Target, the AB hydrolase-1 domain-containing protein of Selaginella moellendorffii: MDLDYVKVGDGRLVAFRELGCPREAASRSLLVLHGLGSSRIAAIPGVRQELLEEFGVRLVAIDRAGYGKSDPDPNQTLRSSAVDLEAIIDKLELGRRVWLLGYSGGAGYCWAAARYIPHKIHGIALWAPVGNYWWKVSKLFP

Starting minibinder, 88 residues: MSEKKSDEVIKELSKKSGVSEDIVRKIFKNFEDYAKEEGIDIEEFYKEIEKLRKKLKLPGAIIIVGSKNIFQLILLFLFLLIEIVKDN

The predicted pose of the binder on its target:
Amino acid sequence: MDLDYVKVGDGRLVAFRELGCPREAASRSLLVLHGLGSSRIAAIPGVRQELLEEFGVRLVAIDRAGYGKSDPDPNQTLRSSAVDLEAIIDKLELGRRVWLLGYSGGAGYCWAAARYIPHKIHGIALWAPVGNYWWKVSKLFP
Amino acid sequence: MSEKKSDEVIKELSKKSGVSEDIVRKIFKNFEDYAKEEGIDIEEFYKEIEKLRKKLKLPGAIIIVGSKNIFQLILLFLFLLIEIVKDN
């Protein structure tokens, strides 16, 4: 299991893992925003190298700010989270638009991206988002 | 969802994932049961999600699974892969 780091705009390091197709062979990139415990790949049963290769997917799973091996962001906002994601997408060359998969607390990153960097997003998948997300989502996009 | 369309999706997911059709069917049913327990009108919910997708000009889809069941995570991931292939 590889561990690597990418630096975001304010100098903080974000830890990540990569699986599936390399950049040159991928038809789509999938950025995974985990919830509790930073068990990013282990929390998605059935995610295998050969399955991702079959579907042409480059998968990148990050540790959210202050989790796992990523630097904390004491001033974190929805906007700063989206800015972090945009820097990650650009520096890792994930493509013009990416798919996001977020679960539990990681869903907030996905909605922040949709609100502030929609031009970088192809689609969004959410698993068990916290709380009554429909009410909160409708307030974010009047 | 028509029974024919659901059955075709279940078979495709089972083939691609290596998960039996019976397990895939249980995952689909658990998603429907979750929506009922939460008082969610599934049709209205997806209409509002599609309006949001269009407002945001997202080329792909917005997929939401509310259950914390780990088999529902497998189903979400398989649905995500299917959506990725449809865009290629």
């Amino acid at each position: 299991m590889d561990l690597d780091y990418v630096k975001v705009g304010d100098g903080r390091l974000v830890a990540f893992r990569e699986l599936g197709c390399p950049r040159e062979a991928a038809s789509r990139s999938l950025l995974v925003l985990h919830g509790l415990g930073s068990s990013r790949i282990a929390a998605i049963p059935g995610v295998r190298q050969e399955l991702l290769e079959e579907f042409g997917v480059r998968l990148v799973a990050i540790d959210r700010a202050g989790y796992g091996k990523s630097d904390p962001d004491p001033n974190q906002t929805l906007r700063s989270s989206a800015v972090d994601l945009e820097a990650i997408i650009d520096k890792l060359e994930l493509g013009r638009r990416v798919w996001l998969l977020g679960y539990s607390g990681g869903a907030g990153y996905c909605w922040a991206a949709a609100r502030y960097i929609p031009h970088k997003i192809h689609g969004i998948a959410l698993w068990a988002p916290v709380g009554n997300y429909w009410w909160k989502v409708s307030k974010l996009f009047p | 969802m028509s029974e024919k369309k659901s059955d075709e999706v279940i078979k495709e997911l089972s083939k691609k994932s290596g998960v039996s059709e019976d397990i895939v069917r249980k995952i689909f049913k658990n998603f429907e049961d979750y929506a009922k327990e939460e008082g969610i009108d599934i049709e209205e919910f997806y209409k509002e999600i599609e309006k949001l997708r269009k407002k945001l000009k997202l080329p792909g889809a917005i997929i939401i699974v509310g259950s914390k069941n780990i088999f529902q995570l497998i189903l979400l991931f398989l649905f995500l892969l299917i959506e990725i292939v449809k865009d290629n």

The site centres on the target's Ile124–Trp127 strand, which pairs with the binder's strand. Beside it, binder helix 4 covers a largely hydrophobic patch including target Leu30, Ile44, Val47 and Trp99, while helix 3 meets target Trp111 and Trp134. All structures and binding effects here are computed, not measured.

## Step 1

Is Glu48→Phe/Leu52→Ile/Ile63→Phe favourable or unfavourable for binding?

Result: Unfavourable, by prediction, and no reliable complex emerges. In helix 3, Glu48 has no stable contact and Leu52 touches target Trp111 and Phe141. Strand residue Ile63 lies against target Ala125, where a ring might crowd the pairing, but no mutation is tested alone.

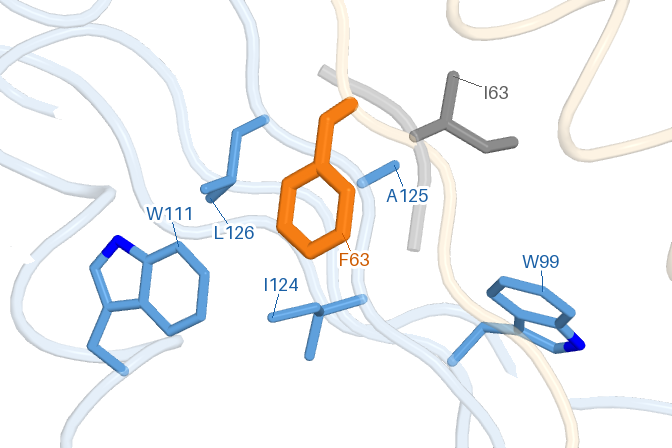
Ile63→Phe near target Ile124, Ala125 and Leu126, with the old side chain gray, the new one orange and target residues blue. Only one of the repeated predictions is pictured each time, with dashes for its possible hydrogen bonds; the text goes by what most predictions agree on, which may be fewer bonds.

## Step 2

How does Gln72→Ala stack up against the running best?

Result: Ahead in predicted binding, so it is kept. Both side chains only graze target Trp127. Alanine's preference for helices may steady helix 4.

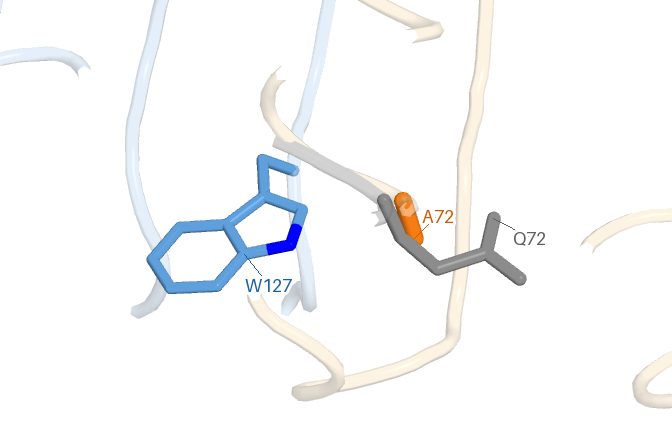
Gln72→Ala beside target Trp127.

## Step 3

Is Ile62→Met/Val65→Tyr/Phe77→Ile neutral for binding?

Result: Yes, about neutral in the model, and the running best stays. As the binder shifts, Met62 takes up backbone pairing with target Ile124 and Leu126, while position 65 loses its pairing. Ile77 gives up phenylalanine's contacts with target Ile44, Val47 and Leu52. Gains and losses may cancel.

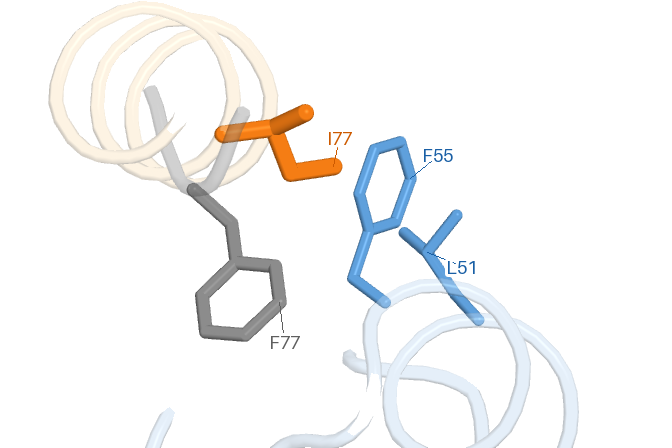
Phe77→Ile near target Leu51 and Phe55, with the old binder overlaid on the new pose.

## Step 4

Does Lys57→Glu/Ile63→Ala/Leu73→Tyr make a weaker binder?

Result: Yes, it is predicted to be weaker and is dropped. Loop position 57 loses a faint contact with target Arg97. Ala63 keeps its backbone hydrogen bonds but no longer covers target Ala125, a loss that may outweigh Tyr73 reaching target Ile44 and Leu101.

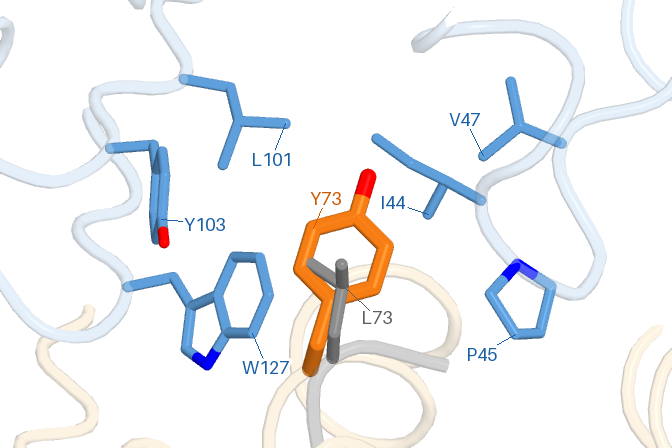
Leu73→Tyr among target Ile44, Pro45, Leu101 and Trp127.

## Step 5

Does Ala61→Arg/Val65→Ile/Leu73→Lys help or hurt binding?

Result: It helps greatly, by prediction, and becomes the running best. Loop residue Arg61 adds hydrogen bonds to the backbone of target Ile121 and His122, despite the like charge of nearby target Arg97. Ile65 preserves strand pairing. Lys73 retains target Pro45 and Trp127 and adds Tyr103, plausibly through its long hydrocarbon stem.

The pose also moves: binder Ile23 and Ile27 reach target Phe55, Lys26 replaces Lys16 in a salt bridge to target Glu54, and helix 3 loses contacts. No single mutation can be credited.

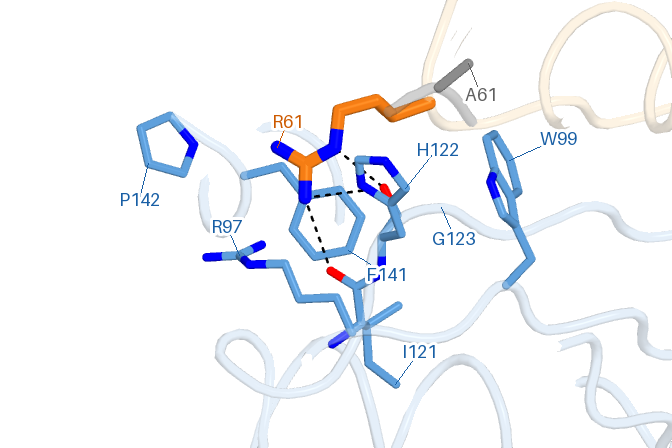
Ala61→Arg near target Arg97, Ile121, His122 and Phe141.

## Step 6

How does Glu32→Leu compare with the running best?

Result: Behind it in modelled binding. Neither residue at this helix 2 position steadily touches the target. Binder Leu76 loses contact with target Leu126, but the cause is unclear.

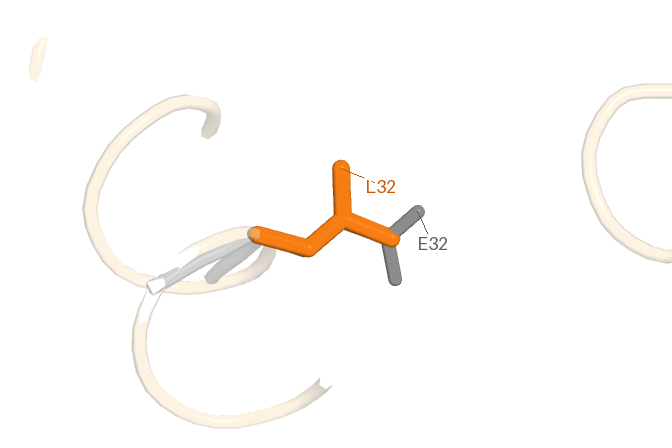
Glu32→Leu, with no target residue close enough to draw.

## Step 7

Is Ile84→Ala a neutral change?

Result: No, it is predicted to be highly detrimental, leaving no dependable pose. Ile84 nestles against target Arg28 and Trp99, and its backbone hydrogen-bonds to Arg28. A methyl group is probably too small to anchor this end of helix 4.

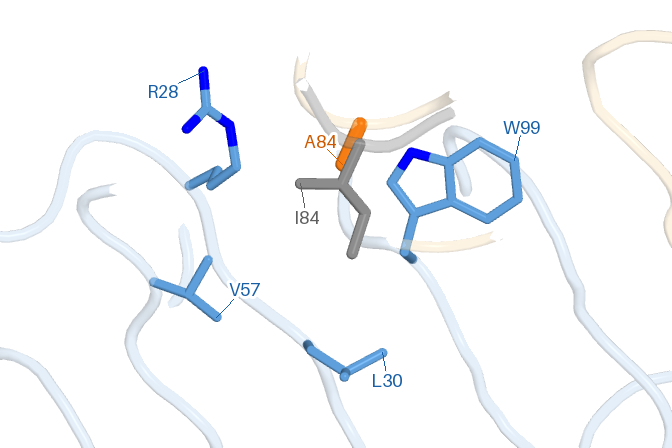
Ile84→Ala among target Arg28, Leu30, Val57 and Trp99.

## Step 8

Would Tyr34→Phe/Ile64→Met/Ile84→Lys weaken binding?

Result: Yes, severely in the prediction, with no trustworthy complex. In the running best, Tyr34 rests on target Pro45 and Gly46, and Ile64 on target Leu126, Pro129 and Trp134. Putting a charge in Ile84's place beside target Arg28 is a plausible culprit, though it is not isolated.

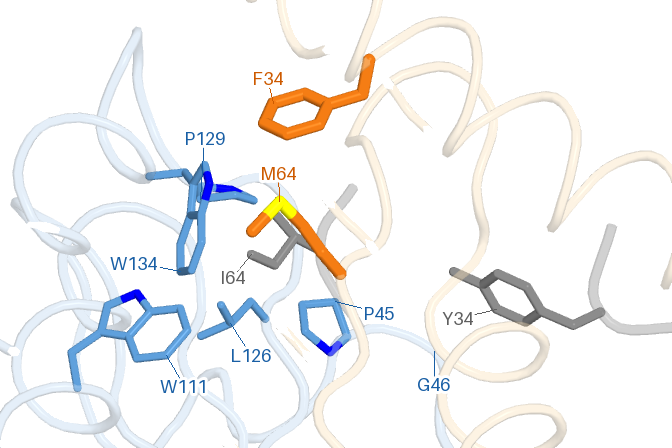
Ile64→Met and Tyr34→Phe with target Pro45, Gly46, Leu126, Pro129 and Trp134.

## Step 9

Is Glu83→Pro favourable or unfavourable?

Result: Strongly unfavourable for computed binding. Glu83 leans on target Trp99, which proline scarcely reaches. The binder moves, and helix 2 loses target Glu54 and Phe55. Lacking a backbone NH, proline probably distorts helix 4.

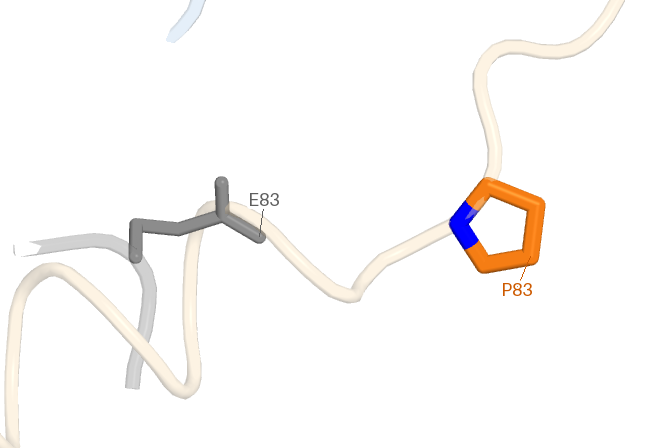
Glu83→Pro with the old binder overlaid on the new pose and no target residue near enough to draw.

## Step 10

Where does Ile27→Met/Phe31→Trp/Lys68→Leu stand against the running best?

Result: Behind it in predicted binding. Met27 still meets target Phe55, and Leu68 still meets target Trp127 and Ala128. Trp31 gains a hydrogen bond to the backbone of target Pro45 but loses Val47. Binder Lys26's salt bridge also disappears, so the larger ring may unsettle helix 2.

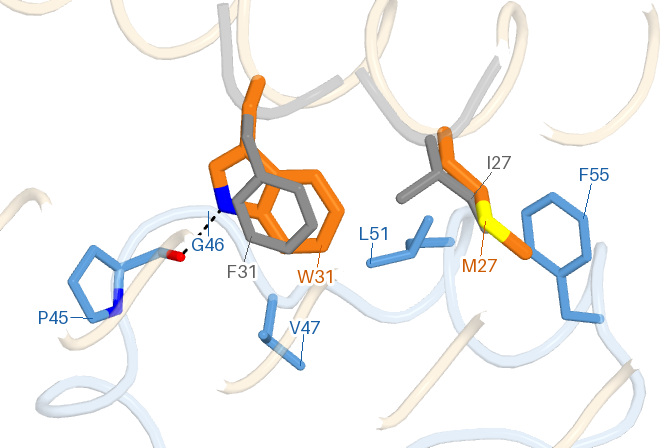
Phe31→Trp and Ile27→Met beside target Pro45, Gly46, Val47, Leu51 and Phe55.

## Step 11

Is Ala72→Pro neutral for binding?

Result: No, the model finds it very detrimental. A slight touch on target Trp127 vanishes, the pose shifts, and helix 2 loses contacts with target Gly46, Glu54 and Phe55. As in step 2, backbone shape likely matters more here than direct contact.

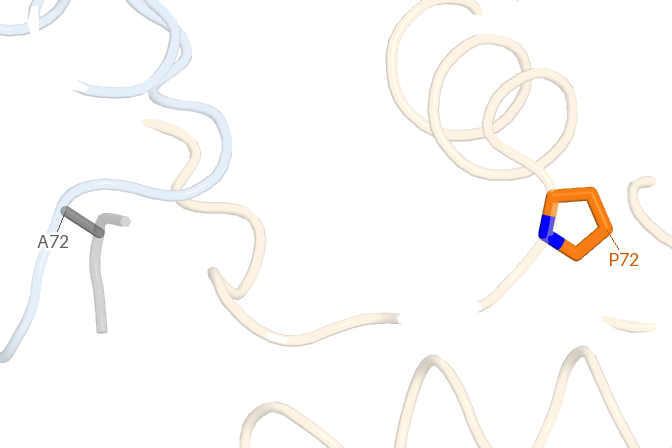
Ala72→Pro with the old binder superimposed on the new pose and no target residue within drawing range.

## Step 12

Does Val9→Ile/Ile62→Val/Phe77→Met give a weaker binder?

Result: No, a stronger one by prediction, and it is carried forward. Position 9, in helix 1, stays off the interface. Val62 keeps target Val137 and Phe141, trading Ser138 for Ile124 and Trp134. Met77 keeps target Ile44, Val47 and Leu101 but loses Leu30. The smaller valine and flexible methionine may fit better, though their contributions cannot be separated.

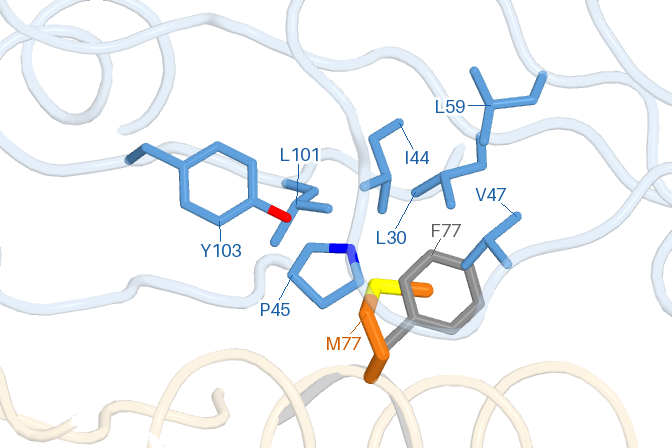
Phe77→Met among target Leu30, Ile44, Val47 and Leu101.

## Step 13

Does Glu83→Met favour binding or work against it?

Result: It is expected to work against it. Methionine still lies on target Trp99, but binder Asp87 loses its hydrogen bond to target His122, and Lys68 loses target Trp127. Glutamate may offer something beyond packing at this partly polar edge.

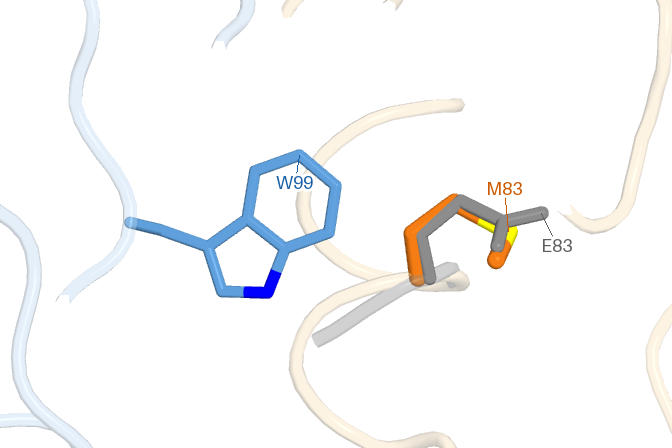
Glu83→Met against target Trp99.

## Step 14

How does Lys68→Asn measure up to the running best?

Result: It trails in computed binding. From the loop after the strand, lysine touches target Trp127 and Ala128, whereas the shorter asparagine reaches only Trp127.

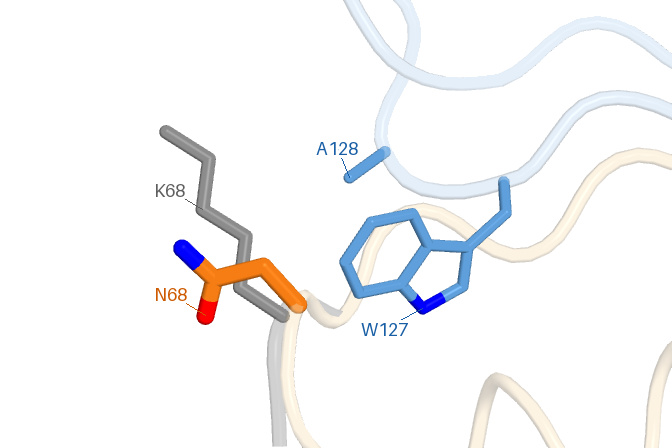
Lys68→Asn beside target Trp127 and Ala128.

## Step 15

Is Lys68→Tyr a neutral change?

Result: No, it is modelled as detrimental. Tyrosine keeps both of lysine's target contacts, so reach alone cannot explain the preference. Lysine's charge or flexibility may matter.

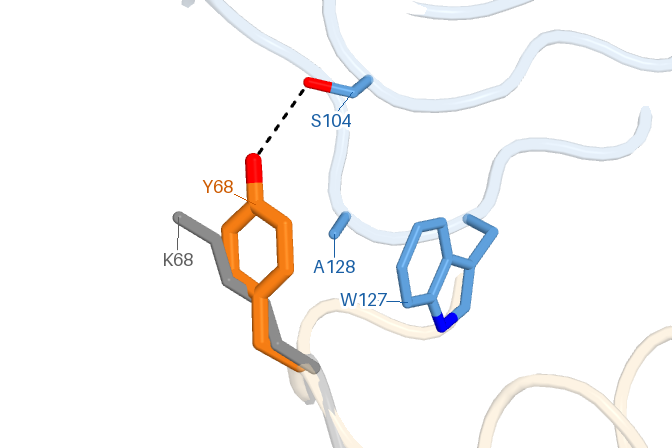
Lys68→Tyr near target Ser104, Trp127 and Ala128.

## Step 16

Would Arg61→His/Val62→Asp/Glu83→Gly weaken binding?

Result: Yes, the predicted binding is far weaker. His61 loses the hydrogen bond to target Ile121, Asp62 abandons valine's hydrophobic contacts, and Gly83 hardly touches target Trp99. A charge facing nonpolar residues and a glycine loosening helix 4 could both contribute.

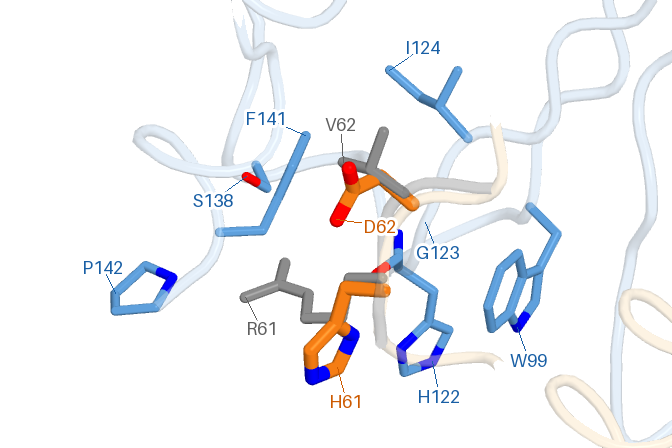
Arg61→His and Val62→Asp near target His122, Ile124, Ser138 and Phe141.

## What the target wants

The best design combines steps 2, 5 and 12 and is predicted to bind far better than the start: MSEKKSDEIIKELSKKSGVSEDIVRKIFKNFEDYAKEEGIDIEEFYKEIEKLRKKLKLPGRVIIIGSKNIFAKILLMLFLLIEIVKDN

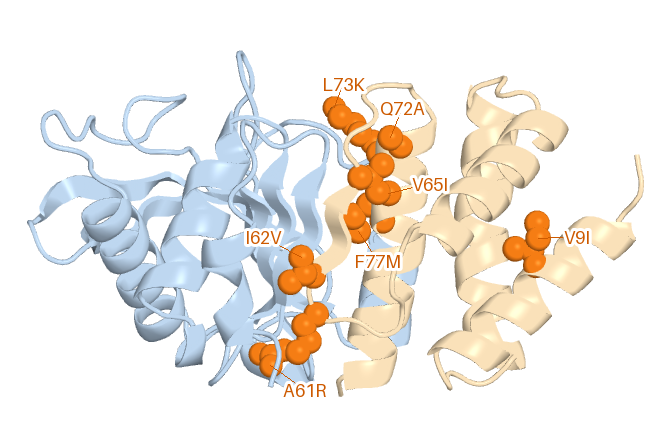
The final complex, with the target pale blue, the binder pale orange and changed side chains as orange spheres.

The predictions favour a binder strand paired with target Ile124–Ala128, carrying branched hydrophobic residues at 62–65 and preceded by Arg61 hydrogen-bonding to the target backbone. Helix 4 supplies nonpolar packing through Leu76, Met77, Leu80 and Ile84, the last especially sensitive to trimming. Long charged side chains suit binder positions 68 and 73, by target Trp127, and 83, by target Trp99. Helix 2 adds Ile23 and Ile27 on target Phe55, aromatic rings at 31 and 34, and salt bridges from Lys26 and Glu37 to target Glu54 and Arg48.

The predictions disfavour proline in helix 4, alanine at 84, and hydrophobic replacements for Glu32, Lys68 or Glu83. Charges at 62 or 84 also look risky, though they are tested only in combinations.